The surface covered by this nanobody on its target, mitochondrial glutaredoxin-2 from Endopterygota, was mostly helical. It combined an exposed proline, phenylalanine and methionine with lysines, polar side chains and short stretches of loop.

Target sequence: MLNFTKENAMPTTKEEVNQLIASHSIVIFSKTSCPFCKMAKQVFHNLQKEYTAIELNERNDGDEIQSILGEMTGARTVPRVFVNGVCLGGGTDVKKLYETGELQKMF

Starting nanobody: QLQLVESGGGLVQAGGSMRLSCAASGSSLKDMTGWHRQAPGKQRELVAAILGTYPVYRDSVKGRFTISRDNTKNTVYLQMNSLKVEDTAVYYCARLFESPYARDYWGQGTQVTVSS

In silico complex, binder last:
Amino acid sequence: MLNFTKENAMPTTKEEVNQLIASHSIVIFSKTSCPFCKMAKQVFHNLQKEYTAIELNERNDGDEIQSILGEMTGARTVPRVFVNGVCLGGGTDVKKLYETGELQKMF
Amino acid sequence: QLQLVESGGGLVQAGGSMRLSCAASGSSLKDMTGWHRQAPGKQRELVAAILGTYPVYRDSVKGRFTISRDNTKNTVYLQMNSLKVEDTAVYYCARLFESPYARDYWGQGTQVTVSS
């Protein structure tokens, strides 16, 4: 009846992305050599906030995750930054929020 | 078409200093300009880059290297002090964009060799 659904044929990567976003207060979808990613990480470090970096270039499903983020957020570039489940955009967006003081209000 | 003009590489003794320059037409505060490096058999790695006035550094060069930007000359400088043999690599100037619609630009690279 209910135990033999087609759930294994589903795009389970979307559910995984949602779980990653929900599981951590600050999530940065990143690539290890990306300067914009380093900039976003440095902003949270300067605020003394711990973040979780998901390094897409170190995952077999990195391209699928990046595609899902593009559909969810309107941009597939890295970084994609989430605070308390809310997408803040990329590294340039995070830097602007930091410089205006708006990022600090989210804590 | 945008071109990056690099200068300043060469041979230097350990403990010495060297300054790299990267001139790029059309520079703006919305691009990330700086240097990556690649040693033989290694992956290319970020060294330092700057967006507007906000610099980022590889941890191993913090305190030894300083990146700066002169917007009137569209030039980014990397001052490298206290050089170590492990800094030996080809250094590539890069101008990177956070947009799928903009092309990243890379220089031809300049060799930096640090002798003991």

None of these nanobodies was made or assayed; structures and outcomes alike are computed. Numbering runs sequentially along each chain and follows no antibody scheme.

At the start, the binder's M32 in CDR1 lay against target P35, F36 and M39. In the framework, L46 touched target P35 and K38, and D59 formed a salt bridge with that lysine. CDR2 met the target through L51, Y54 and V56, and CDR3 through L96, E98 and P100. Each variant carried one replacement in the binder and was compared with the template, meaning the best design up to that point.

The first variant carried Y54R in CDR2, where the tyrosine had rested on target M39, Q42 and K95 and hydrogen-bonded to N46. The predicted effect on the binder's hold was a severe loosening. No reliable bound arrangement emerged, so new contacts could not be described. Arginine probably made a poor substitute for a flat ring, and it brought positive charge near target K95.

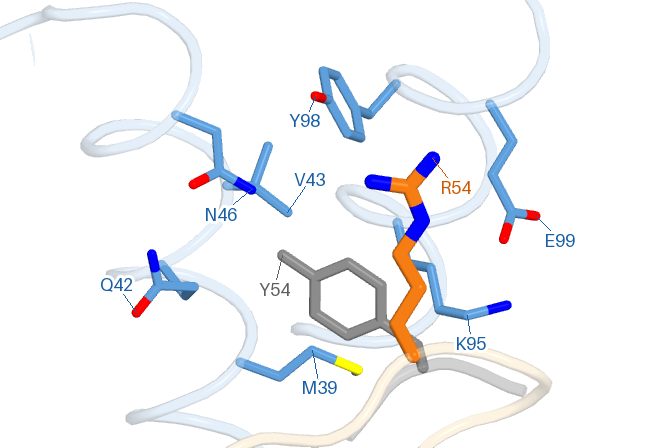
Y54R overlaid on the template's pose, with the old side chain in gray, the new one in orange and target residues, including M39, N46 and K95, in blue. In every panel, a dashed line is a polar contact in that particular model; the text goes by what most predictions agree on, which may be fewer bonds.

Y54K put lysine in place of the same ring, beside target M39, Q42, N46 and K95. It was expected to weaken binding greatly. The nanobody again could not be placed with confidence, suggesting that a flexible, positively charged chain did not suit this partly nonpolar site.

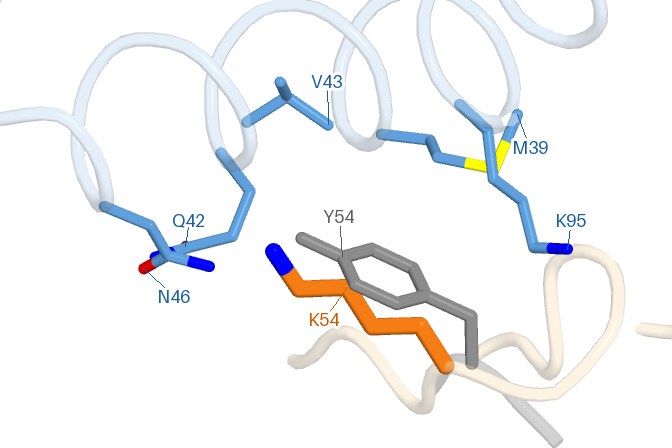
Y54K overlaid on the template's pose, near target M39, Q42, N46 and K95.

E98N altered CDR3. The glutamate had touched target F36 and G90, and hydrogen-bonded to the backbone of G91 and T92 and to the T92 side chain. The replacement seemed to diminish predicted affinity sharply, and left the binding geometry uncertain. A carboxylate is a good partner for backbone NH groups, and the shorter, neutral asparagine presumably could not do the same job.

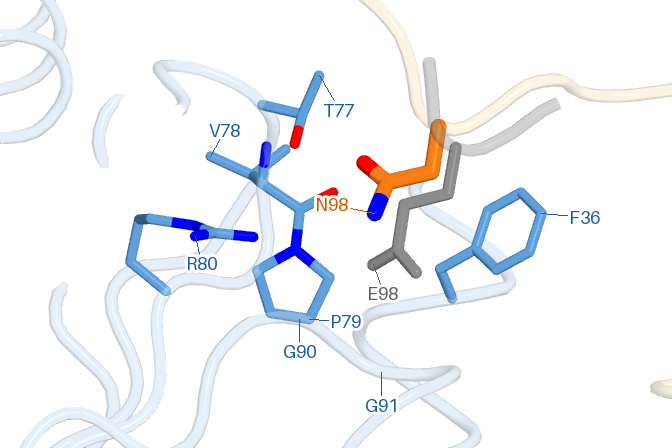
E98N overlaid on the template's pose, near target F36, G90 and G91.

V56D replaced a CDR2 valine that sat against target K38 and M39. The modelled hold became far looser, with no dependable complex to inspect. Although aspartate can pair with lysine, the cost of stripping water from a charge beside methionine probably outweighed any such attraction.

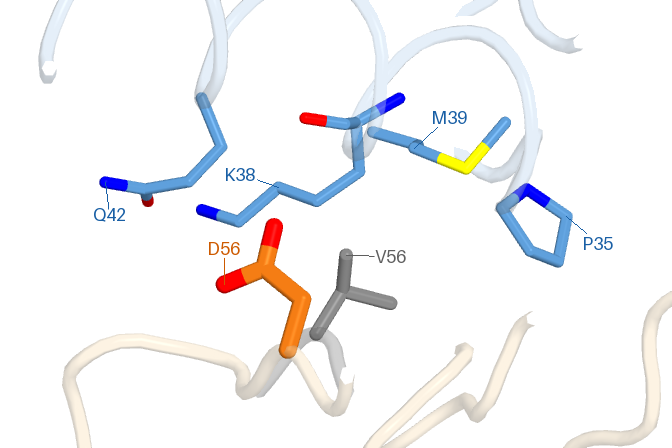
V56D overlaid on the template's pose, near target K38 and M39.

E98R reversed the charge of the side chain bonded to target G91 and T92. It was expected to weaken binding severely, and no convincing placement was found. Arginine donates hydrogen bonds where glutamate accepts them, so it was likely mismatched to this stretch of backbone.

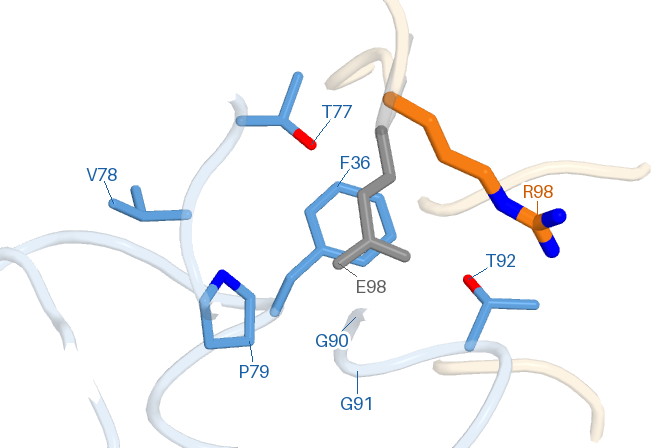
E98R overlaid on the template's pose, near target F36, G91 and T92.

V56I added a carbon to the valine lying on target K38 and M39. It seemed to enhance computed affinity, and this variant became the template. Isoleucine kept those contacts and also reached target P35 and Q42, while the binder's Y54 gained contact with target V43 and Y98. The larger nonpolar group plausibly filled space that valine had left open.

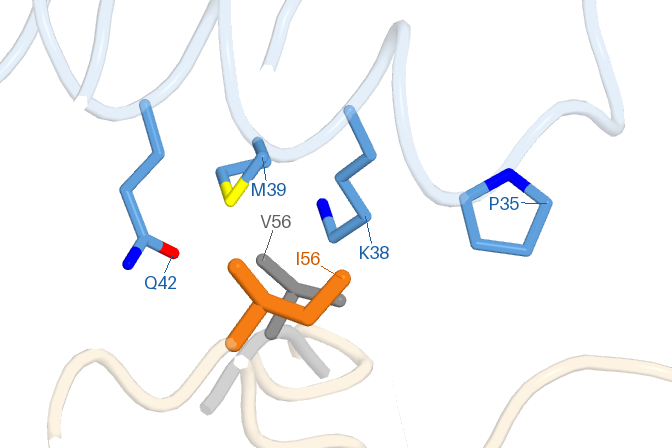
V56I with target P35, K38, M39 and Q42.

L51N changed a CDR2 leucine that, in the new template, touched target M39, T92 and K95. The predicted result was a much looser hold. The model offered no trustworthy complex. Asparagine is close to leucine in shape, so the likely problem was a polar amide facing methionine and the hydrocarbon part of lysine.

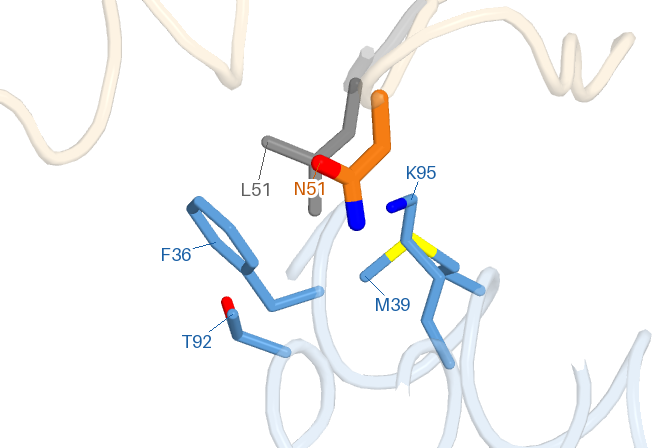
L51N overlaid on the template's pose, near target M39, T92 and K95.

Y54R was then tried with I56 present. Here the tyrosine had contacted target M39, V43, K95 and Y98, with hydrogen bonds to N46 and the V43 backbone. The replacement was expected to weaken binding greatly, and the bound arrangement was again unresolved. Better packing at position 56 apparently could not compensate for exchanging the ring for a charge.

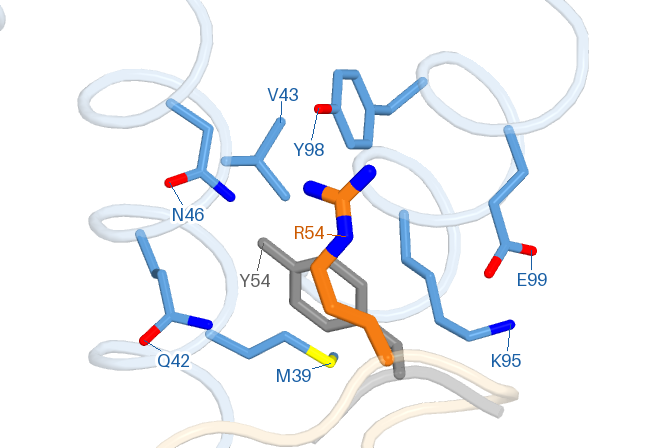
Y54R overlaid on the template's pose, near target M39, V43, K95 and Y98.

I56L moved the branch point of the side chain that met target P35, K38, M39 and Q42. It seemed to diminish modelled affinity, so isoleucine stayed. Leucine retained M39 and Q42 but lost P35 and K38. Because the two residues are isomers, shape was the probable cause: branching next to the backbone appeared to fit better.

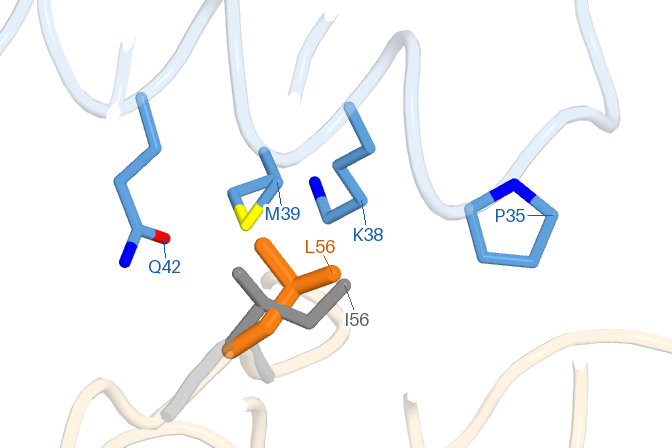
I56L with target P35, K38, M39 and Q42.

I56Q introduced an amide where isoleucine had spanned target P35, K38, M39 and Q42. The computed hold was far looser, and no contacts could be assigned reliably. Taken with the aspartate variant, this suggested that the site disfavored polar groups even when they were uncharged.

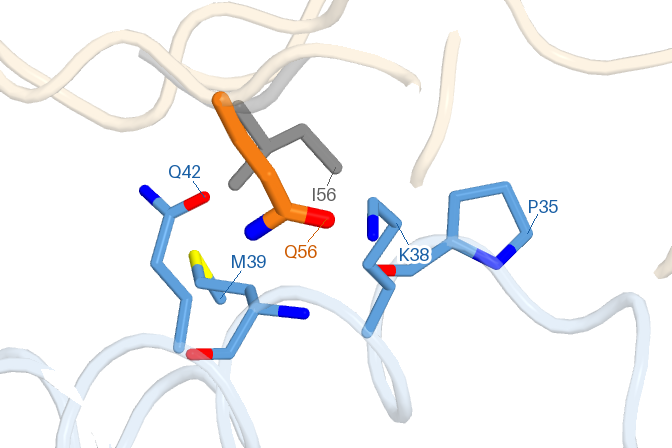
I56Q overlaid on the template's pose, near target P35, K38, M39 and Q42.

E98F substituted an aromatic ring for the glutamate that touched target F36 and bonded to G91 and T92. It was expected to weaken binding drastically. No credible complex resulted. Phenylalanine has no side-chain oxygen to accept hydrogen bonds, and any stacking on target F36 was presumably too little compensation.

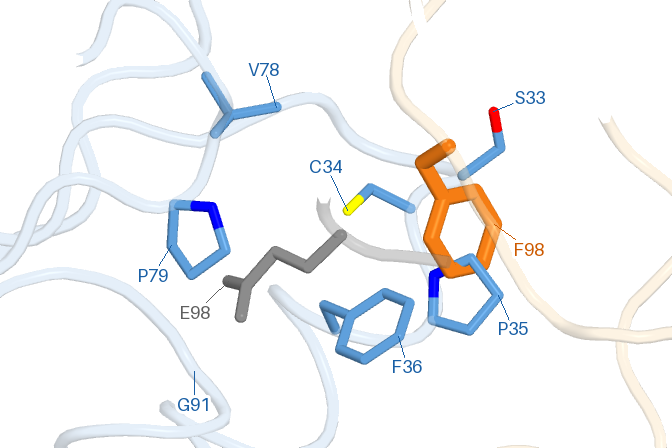
E98F overlaid on the template's pose, near target P35, F36, P79 and G91.

L51M exchanged the leucine against target M39, T92 and K95 for an unbranched nonpolar chain. It seemed to enhance predicted affinity and joined V56I in the template. Methionine preserved those contacts and extended to target F36, which the binder's L96 now touched as well. Its reach and flexibility probably let it follow the surface more closely while keeping the patch hydrophobic.

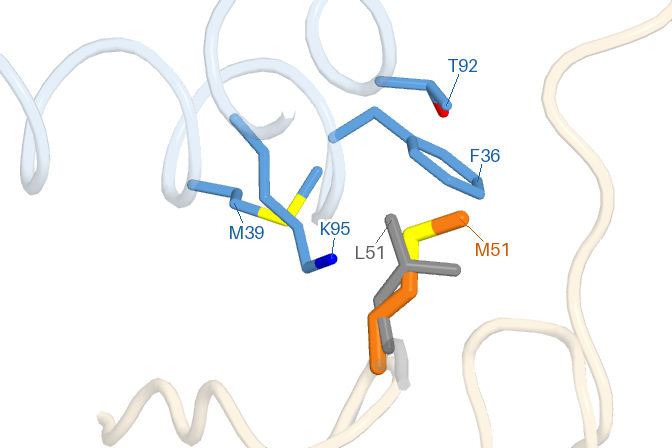
L51M with target F36, M39, T92 and K95.

Y54F removed the hydroxyl from a tyrosine that now lay among target M39, Q42, V43, K95 and Y98 and hydrogen-bonded to N46. The predicted hold became tighter, and the replacement was carried forward. Phenylalanine kept the same packing partners and gave up the hydrogen bond, so the contacts alone did not explain the gain. Perhaps the bond had not repaid the cost of partly burying the hydroxyl. The ring appeared to be what mattered.

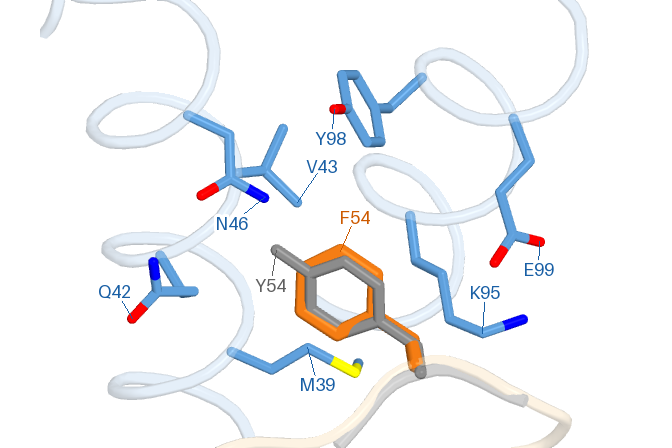
Y54F with target M39, Q42, V43, N46, K95 and Y98.

E98N was revisited in the template carrying M51, F54 and I56, whose glutamate still touched target F36 and G90 and bonded to G91 and T92. It was expected to weaken binding, though by less than before, and was not kept. Asparagine retained the F36 contact and a hydrogen bond to T92, but lost G90 and the backbone bonds. This supported the inference that glutamate's value lay in reaching the backbone.

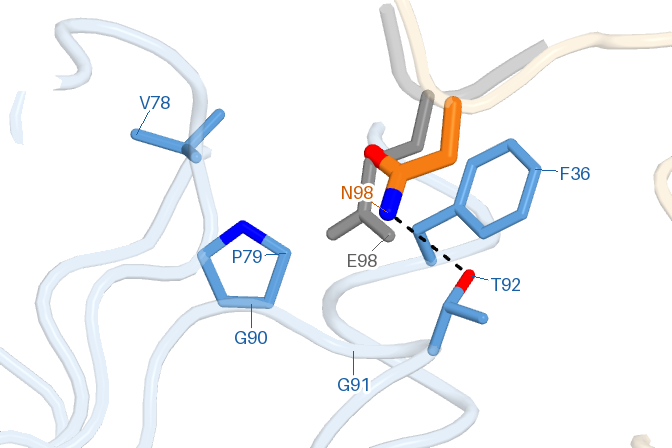
E98N with target F36, G90, G91 and T92.

E98F was also repeated in this template, replacing the same carboxylate at target G91 and T92. It seemed to diminish computed affinity steeply, and the nanobody had no well-defined position. Even with the revised CDR2, a nonpolar ring apparently could not stand in for those hydrogen bonds.

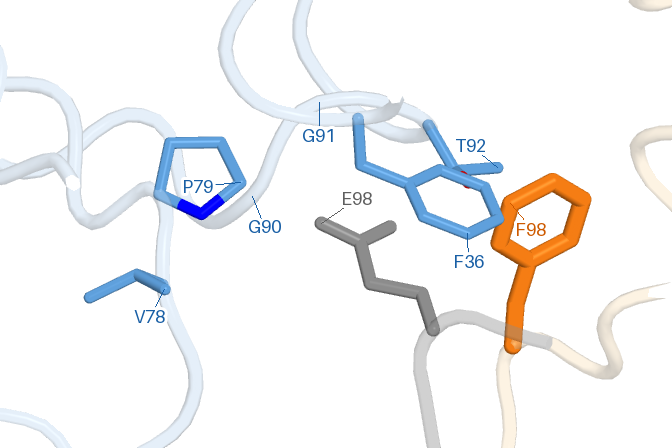
E98F overlaid on the template's pose, near target F36, G90, G91 and T92.

Y57D changed a CDR2 tyrosine that only grazed target K38. The modelled hold became looser, and tyrosine was retained. The new residue formed a backbone hydrogen bond with target Q42, but the binder's I56 lost target P35 and its D59 lost the salt bridge to K38. An added negative charge near D59, or the loss of the ring's support, may have shifted this segment. A residue with little direct contact could thus still matter through its neighbors.

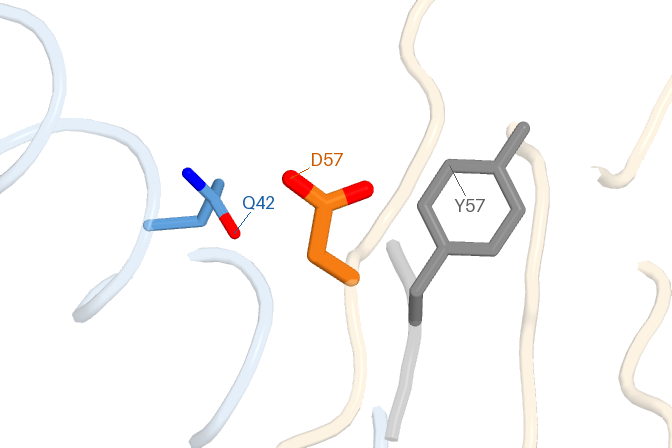
Y57D with target Q42.

The best design overall was L51M/Y54F/V56I, which had a confidently modelled interface and was predicted to bind far better than the start.

Its sequence: QLQLVESGGGLVQAGGSMRLSCAASGSSLKDMTGWHRQAPGKQRELVAAIMGTFPIYRDSVKGRFTISRDNTKNTVYLQMNSLKVEDTAVYYCARLFESPYARDYWGQGTQVTVSS

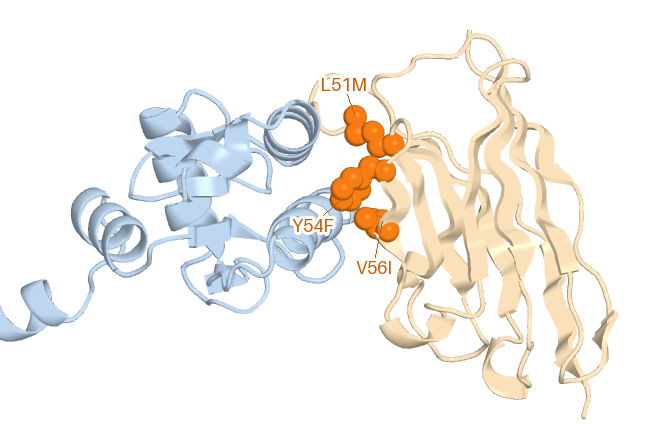
The whole final complex, with the target in pale blue, the binder in pale orange and the side chains of L51M/Y54F/V56I as orange spheres.

For this target, the predictions favored a closely fitted nonpolar surface over P35, F36 and M39. On the binder, that meant a flexible methionine at 51, an aromatic ring at 54, preferably phenylalanine, and a beta-branched residue at 56, preferably isoleucine. Beside this patch they favored glutamate at 98, hydrogen-bonded to the backbone of target G91 and T92. The binder's M32, L46, L96 and P100 supplied further packing, and D59 paired with target K38, although none of these was varied.

The predictions argued against positive charge at binder position 54, a polar amide at 51, and polar, acidic or differently branched side chains at 56. They also disfavored aspartate at 57, and exchanging the glutamate at 98 for a shorter amide, a cation or an aromatic ring.